Researcher: The target is a DUF317 domain-containing protein from Streptomyces, possibly a single domain of it: MALNAAQPGFATTVEALRLRSWKLGAGQPMEVIDQFTDTDFTHIVDDRADVHVSSRDGRFYLGYFPDGRPGGADEDWVTGEGWVIAVTGTADVPGYRMAFGTDTPAEIVAAVVARIMATSRPL

The starting design is an 86-residue minibinder: REYFEELAELMGGESPEETDEFLDDMADFLAEVAEFLDDPEERRAMRQEFFLLLHVLIRRGDYDIESPRFQRIMQRFYERYVRRRQ

Backbone model:
Amino acid sequence: MALNAAQPGFATTVEALRLRSWKLGAGQPMEVIDQFTDTDFTHIVDDRADVHVSSRDGRFYLGYFPDGRPGGADEDWVTGEGWVIAVTGTADVPGYRMAFGTDTPAEIVAAVVARIMATSRPL
Amino acid sequence: REYFEELAELMGGESPEETDEFLDDMADFLAEVAEFLDDPEERRAMRQEFFLLLHVLIRRGDYDIESPRFQRIMQRFYERYVRRRQ
């Protein structure tokens, strides 16, 4: 019977982590936007060329800001937020808001959206 | 390119000649912006964003090249990639 190799040591584990290819790159924003049908959502491009998606019941919002969300009334100031998601709460349960930096991979944002959609089943 | 085929399908009900003319104008605009970008990854990201904008604008019926709003959106997109280096 051949003996099993020893468990990887600390140095081998560190080397494996150093070889990990963490997902980088902003990717394809259509992967996020394509999840929203015109039946249930409205889509708007504003005068800044930013994209806004709202559910027709008014409770879901997603914003896409490739150059960062404006922080005030003018364009001189932007946040680092490239994506914003907000869900309105109920009388008994608060809603939530999240934001992702402009360099966040779109496929990661898309996965978050897909999870939110999976929990929004019709009554 | 397959994105332009998708956009043409969204423009259904339009004259084929008017659809081709619009998409040719958009392709020319896209090529102009791309000439200012040396990095292939930046060009790819720019193109992906532009197709998303057109996709949403066409679905809304907001693609009249002569409208001031459409021109402001295109100018803002242009400035995002051509001027942003300052």

How does it sit?

Modeller: All structures and binding outcomes here are computed predictions, with no experimental measurements behind them. On the binder's third helix, Leu52, Leu53, Val56 and Leu57 cover a hydrophobic patch that includes target Met30, Ile33 and Val45. Arginines on the third and fourth helices pair with target Asp38, Asp47 and Asp50.

Researcher: The first step changes binder leucine 52 to phenylalanine. What happens?

Modeller: The leucine nestles among target Pro29, Met30, Ile33 and Tyr64. Predicted binding is reduced. The ring reaches target Val51 but loses Pro29 and Tyr64, suggesting a poorer fit to the pocket.

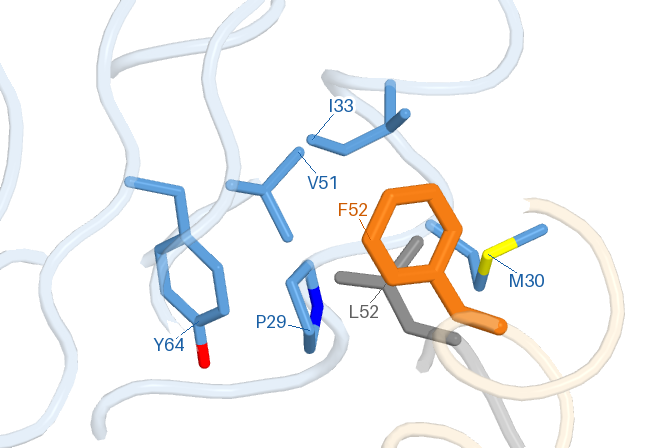
Leucine 52 to phenylalanine, old side chain gray and new orange, with target Pro29, Met30, Ile33, Val51 and Tyr64 in blue. Throughout, dashed lines are the polar contacts of just the one model drawn; the text goes by what most predictions agree on, which may be fewer bonds.

Researcher: And leucine 52 to arginine, in that same pocket?

Modeller: The design is far less likely to bind, by the model. No reliable bound arrangement emerges, probably because burying a charge among hydrophobic residues is costly.

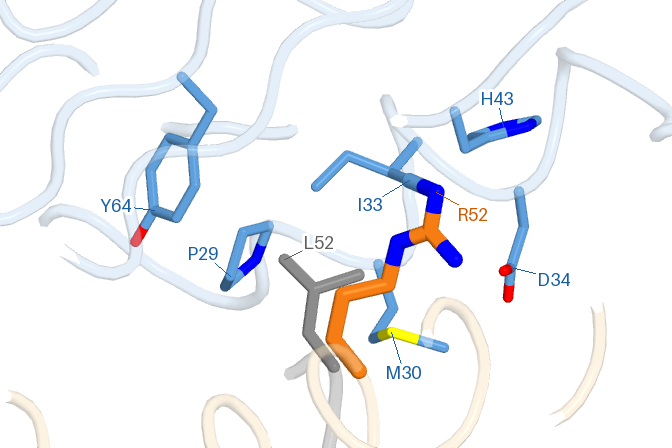
Leucine 52 to arginine, near target Met30, Ile33 and Tyr64.

Researcher: What about arginine 59 to lysine?

Modeller: The arginine forms a salt bridge with target Asp38 and leans on His43. Predicted binding is unchanged. Lysine keeps the bridge, which may be what matters. The starting design remains the running best.

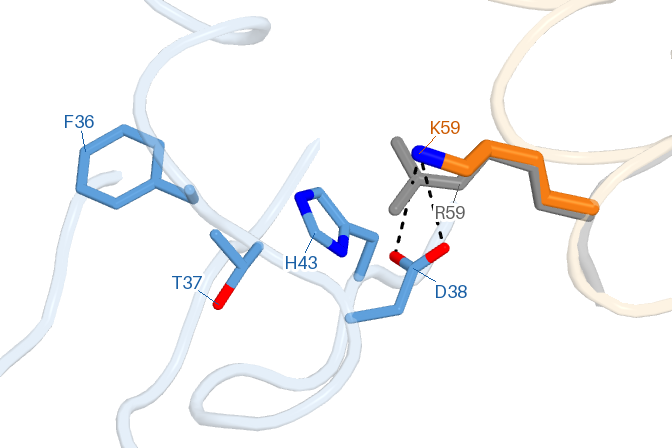
Arginine 59 to lysine, near target Asp38 and His43.

Researcher: Glutamine 48 to asparagine, together with arginine 69 to histidine?

Modeller: The glutamine touches target Gln28, while the arginine bonds to the target's Val45 backbone and pairs with Asp47. The modelled interface improves, and both substitutions carry forward. The shorter Asn48 adds a hydrogen bond to the backbone of target Gly27, and His69 hydrogen-bonds to Asp47. Either could be responsible.

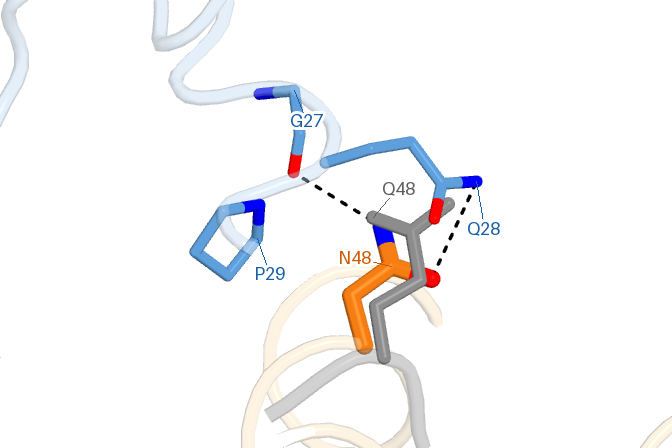
Glutamine 48 to asparagine, near target Gly27, Gln28 and Pro29.

Researcher: Tyrosine 3 to arginine, on the first helix?

Modeller: The tyrosine has no stable contact with the target at this stage. Predicted binding stays about level, so tyrosine is retained. The arginine only grazes target Gln28, apparently too lightly to matter.

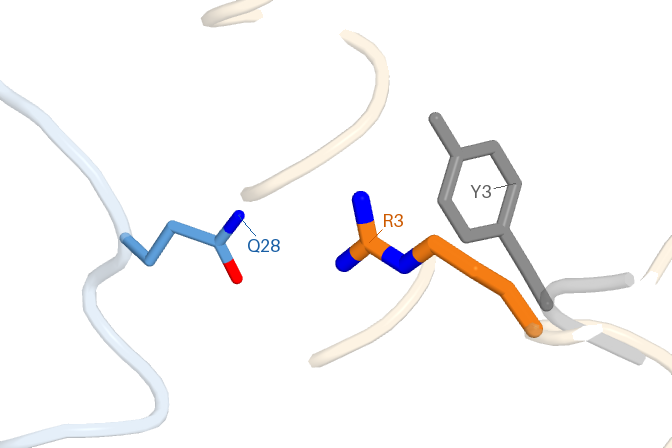
Tyrosine 3 to arginine, near target Gln28.

Researcher: Aspartate 64 to asparagine?

Modeller: This binder loop residue lies off the interface. The design is about as likely to bind, by the model, and the substitution is dropped. Asparagine doesn't engage the target either.

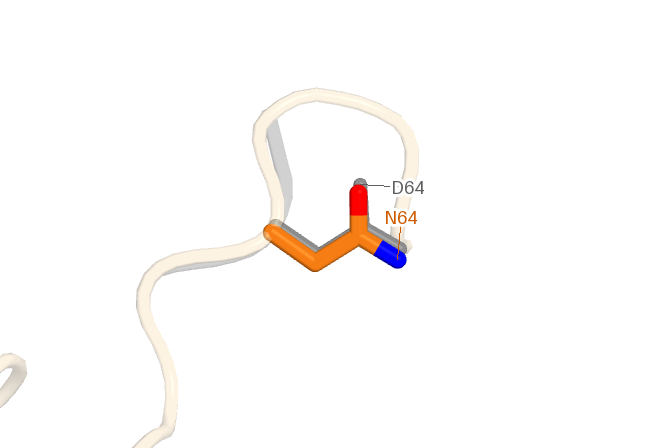
Aspartate 64 to asparagine, with no target residue close enough to show.

Researcher: How about leucine 57 to alanine, arginine 59 to histidine and arginine 80 to glutamine?

Modeller: Leu57 rests on target Val45, and Arg59 holds target Asp38 and the Phe36 backbone. Arg80 pairs with target Asp50, bonds to the Arg48 backbone and lies against Pro66 and Asp67. Predicted binding is sharply reduced, so the running best stands. The variant cannot be placed with confidence. Giving up hydrophobic surface and charge pairing together is a plausible cause, though no single substitution can be blamed.

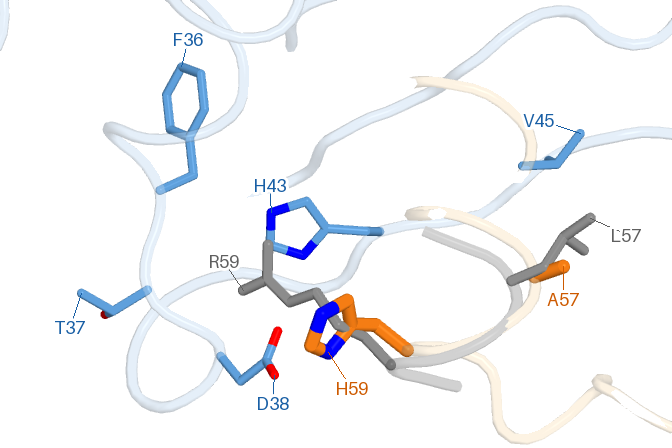
Arginine 59 to histidine and leucine 57 to alanine, overlaid on the earlier pose near target Asp38, His43 and Val45.

Researcher: Alanine 45 to arginine, on the binder's third helix?

Modeller: The alanine makes no lasting target contact. Predicted binding is improved, giving a new running best. Arginine reaches target Ala26, bonds to the Thr102 backbone and forms a salt bridge with Asp103. Its length and charge appear to extend the interface to an acidic site beyond alanine's reach.

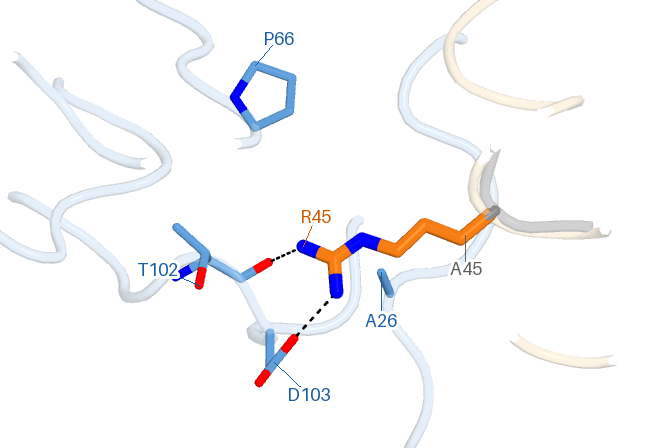
Alanine 45 to arginine, near target Ala26, Thr102 and Asp103.

Researcher: What does arginine 59 to lysine do in this background?

Modeller: Here the arginine engages target Asp38 and the Phe36 backbone. Predicted binding is essentially unchanged, and arginine stays. Lysine keeps only the salt bridge, so the backbone bond seems dispensable.

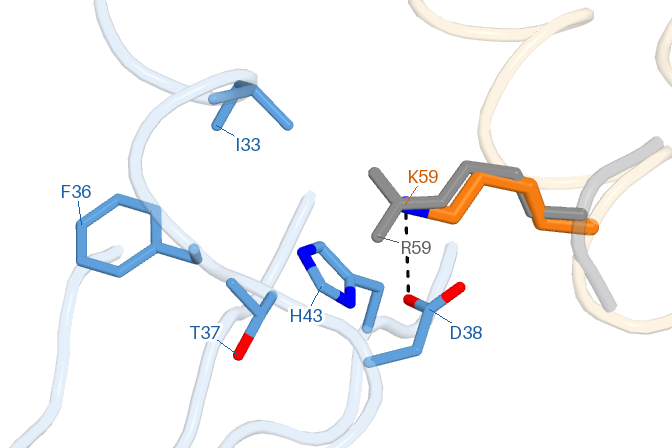
Arginine 59 to lysine, near target Phe36 and Asp38.

Researcher: Arginine 45 to alanine with histidine 69 to arginine, both starting residues?

Modeller: Arg45 holds the site around target Asp103, and His69 bonds to target Asp47 and the Val45 backbone. The modelled interface deteriorates, so neither is adopted. Arg69 keeps the backbone bond and pairs with Asp47, but Ala45 loses its site entirely. Given the earlier step at position 45 alone, that loss probably contributes.

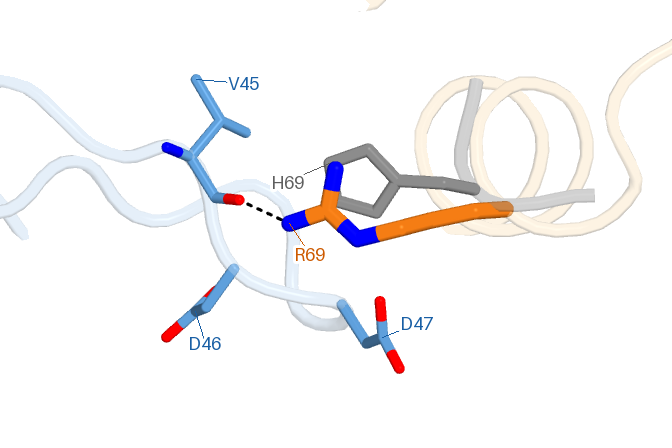
Histidine 69 to arginine, near target Val45, Asp46 and Asp47.

Researcher: Leucine 52 to tyrosine, plus arginine 60 to alanine?

Modeller: Leu52 fills its hydrophobic pocket, and Arg60 bonds to the backbone of target His43. This variant is much less likely to bind, by the model, and is set aside. Tyrosine keeps the pocket contacts and adds target Val51, while alanine loses the hydrogen bond. A bulky polar ring, the missing bond or both could explain it.

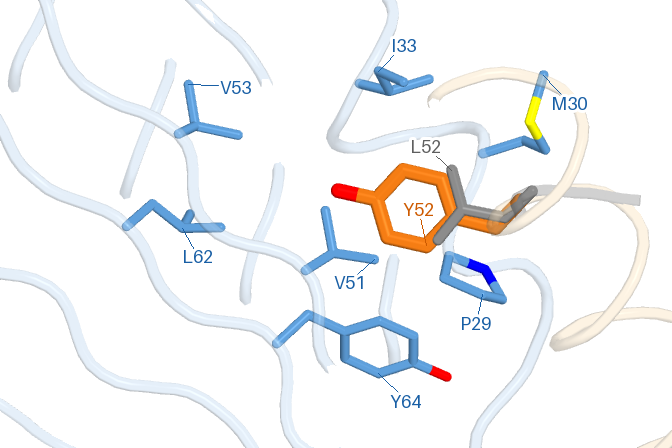
Leucine 52 to tyrosine, near target Met30, Ile33, Val51 and Tyr64.

Researcher: And leucine 52 to isoleucine alone?

Modeller: The leucine still touches target Pro29, Met30, Ile33 and Tyr64. Predicted binding is reduced, so leucine stays. Isoleucine has the same neighbours, but binder Asn48 loses target Gln28 and binder Arg45 loses target Ala26. Branching nearer the backbone may shift how the helix sits.

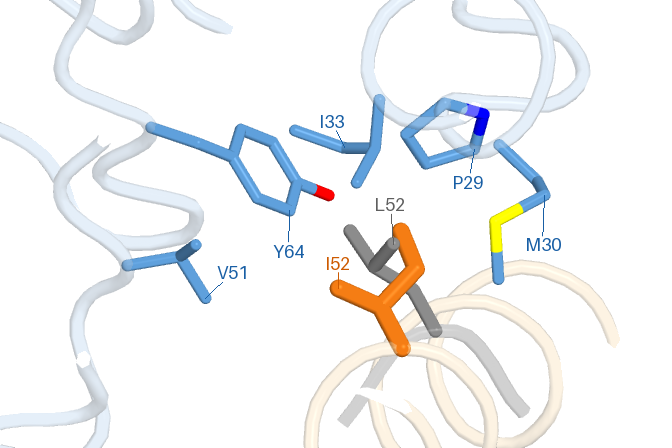
Leucine 52 to isoleucine, near target Pro29, Met30, Ile33 and Tyr64.

Researcher: Arginine 60 to leucine, arginine 72 to isoleucine and arginine 80 to histidine?

Modeller: On the target, these hold the His43 backbone, Asp47, and Asp50 with its neighbouring backbone, respectively. The modelled interface deteriorates greatly, and none is kept. Leu60 and Ile72 merely touch their old partners, while His80 bonds to target Asp67 instead. The combined loss of salt bridges and backbone bonds is the likely cost.

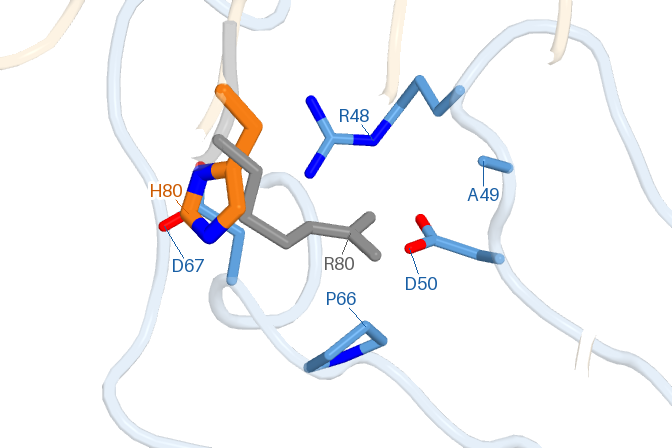
Arginine 80 to histidine, near target Arg48, Ala49, Asp50 and Asp67.

Researcher: Valine 56 to isoleucine, arginine 59 to lysine and isoleucine 73 to valine?

Modeller: Val56 lies over target His43, Ile44 and Val45, Arg59 engages target Asp38 and Phe36, and Ile73 meets target Val45 and Ala49. The design is more likely to bind, by the model, and becomes the running best. Ile56 trades target Ile44 for Val51, Lys59 keeps the salt bridge, and Val73 keeps its neighbours. Binder Arg84 also pairs with target Asp67. The hydrophobic face may fit more snugly, but this step doesn't separate the contributions.

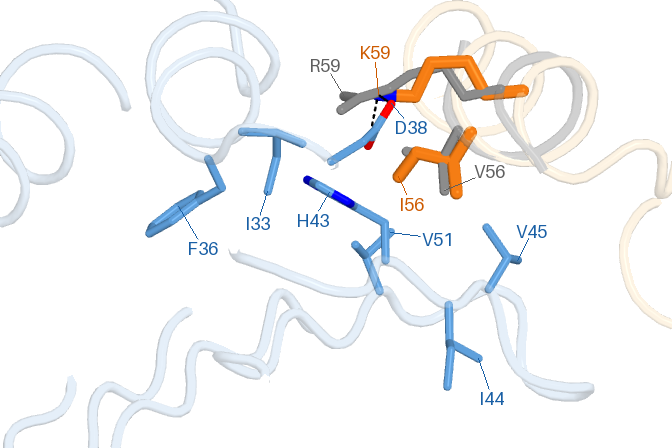
Valine 56 to isoleucine and arginine 59 to lysine, near target Asp38, His43, Val45 and Val51.

Researcher: Arginine 60 to glutamine, tyrosine 81 to histidine and arginine 85 to histidine?

Modeller: Only Arg60 has a steady partner, the backbone of target His43. Predicted binding is about the same, so the running best stands. Glutamine preserves that bond and neither histidine engages the target, which suggests position 60 can do without a charge.

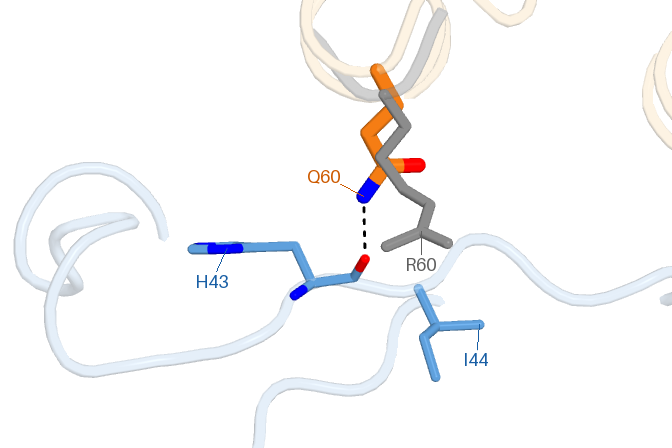
Arginine 60 to glutamine, near target His43 and Ile44.

Researcher: Glutamate 79 to aspartate?

Modeller: This fourth-helix residue has no consistent target partner. Predicted binding is unchanged, and glutamate remains. Aspartate finds no partner either, presumably why the shortening matters little.

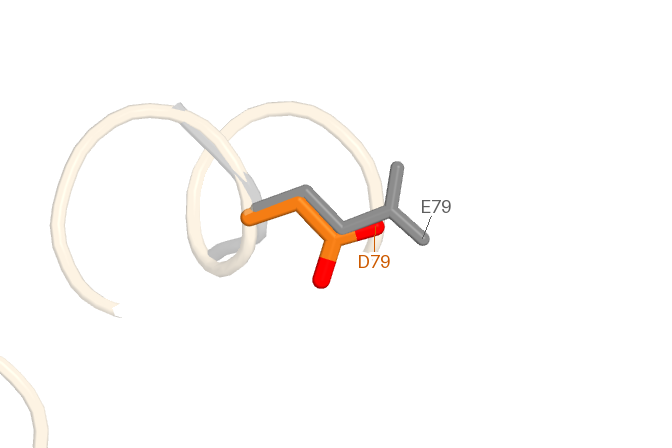
Glutamate 79 to aspartate, with no target residue near enough to draw.

Researcher: Glutamate 41 to leucine, isoleucine 56 to tryptophan and arginine 76 to tyrosine?

Modeller: Glu41 bonds to the backbone of target Ala26, and Ile56 sits against target His43, Val45 and Val51. Arg76 pairs with target Glu75, though it lies beside the target's like-charged Arg48. Predicted binding is greatly reduced, and the substitutions are discarded. There is no trustworthy pose to inspect. Tryptophan may be too large for the site, but the other two also remove polar contacts.

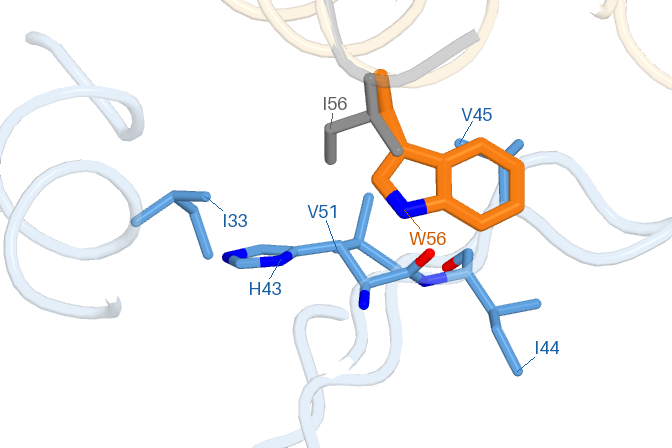
Isoleucine 56 to tryptophan, overlaid on the earlier pose near target His43, Val45 and Val51.

Researcher: Which design is best overall?

Modeller: The one carrying Arg45, Asn48, Ile56, Lys59, His69 and Val73. Its interface is confidently modelled, and predicted binding is much improved over the start. Its sequence is: REYFEELAELMGGESPEETDEFLDDMADFLAEVAEFLDDPEERRRMRNEFFLLLHILIKRGDYDIESPHFQRVMQRFYERYVRRRQ

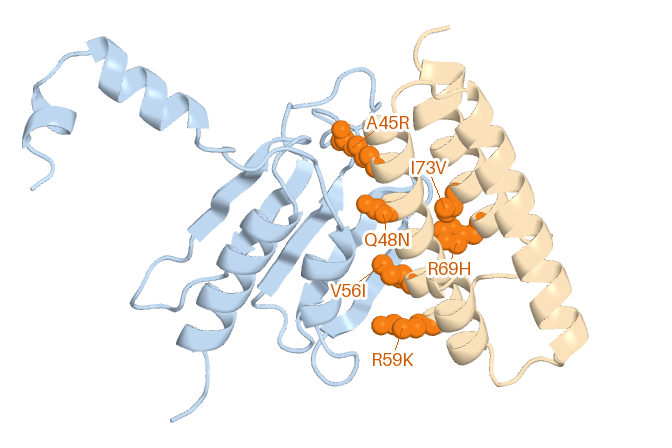
The final complex, target pale blue and binder pale orange, with side chains that differ from the start as orange spheres.

Researcher: What does this target want from a binder?

Modeller: The predictions favor an aliphatic core on the binder's third and fourth helices. Leucine at 52 does better than phenylalanine, isoleucine or arginine. Leu53, Ile56, Leu57 and Val73 cover the area around target Val45, although their individual contributions are unresolved.

Around that core, they favor positive side chains facing the target's aspartates: Arg45 for Asp103, lysine or arginine at 59 for Asp38, and probably Arg72 for Asp47 and Arg80 for Asp50. Hydrogen-bond donors at binder positions 48, 60 and 69 meet exposed target backbone.

They argue against charge or altered shape at 52 and, less certainly, against a bulky ring at 56. Avoid stripping several polar anchors at once, and expect little from substitutions that never reach the target.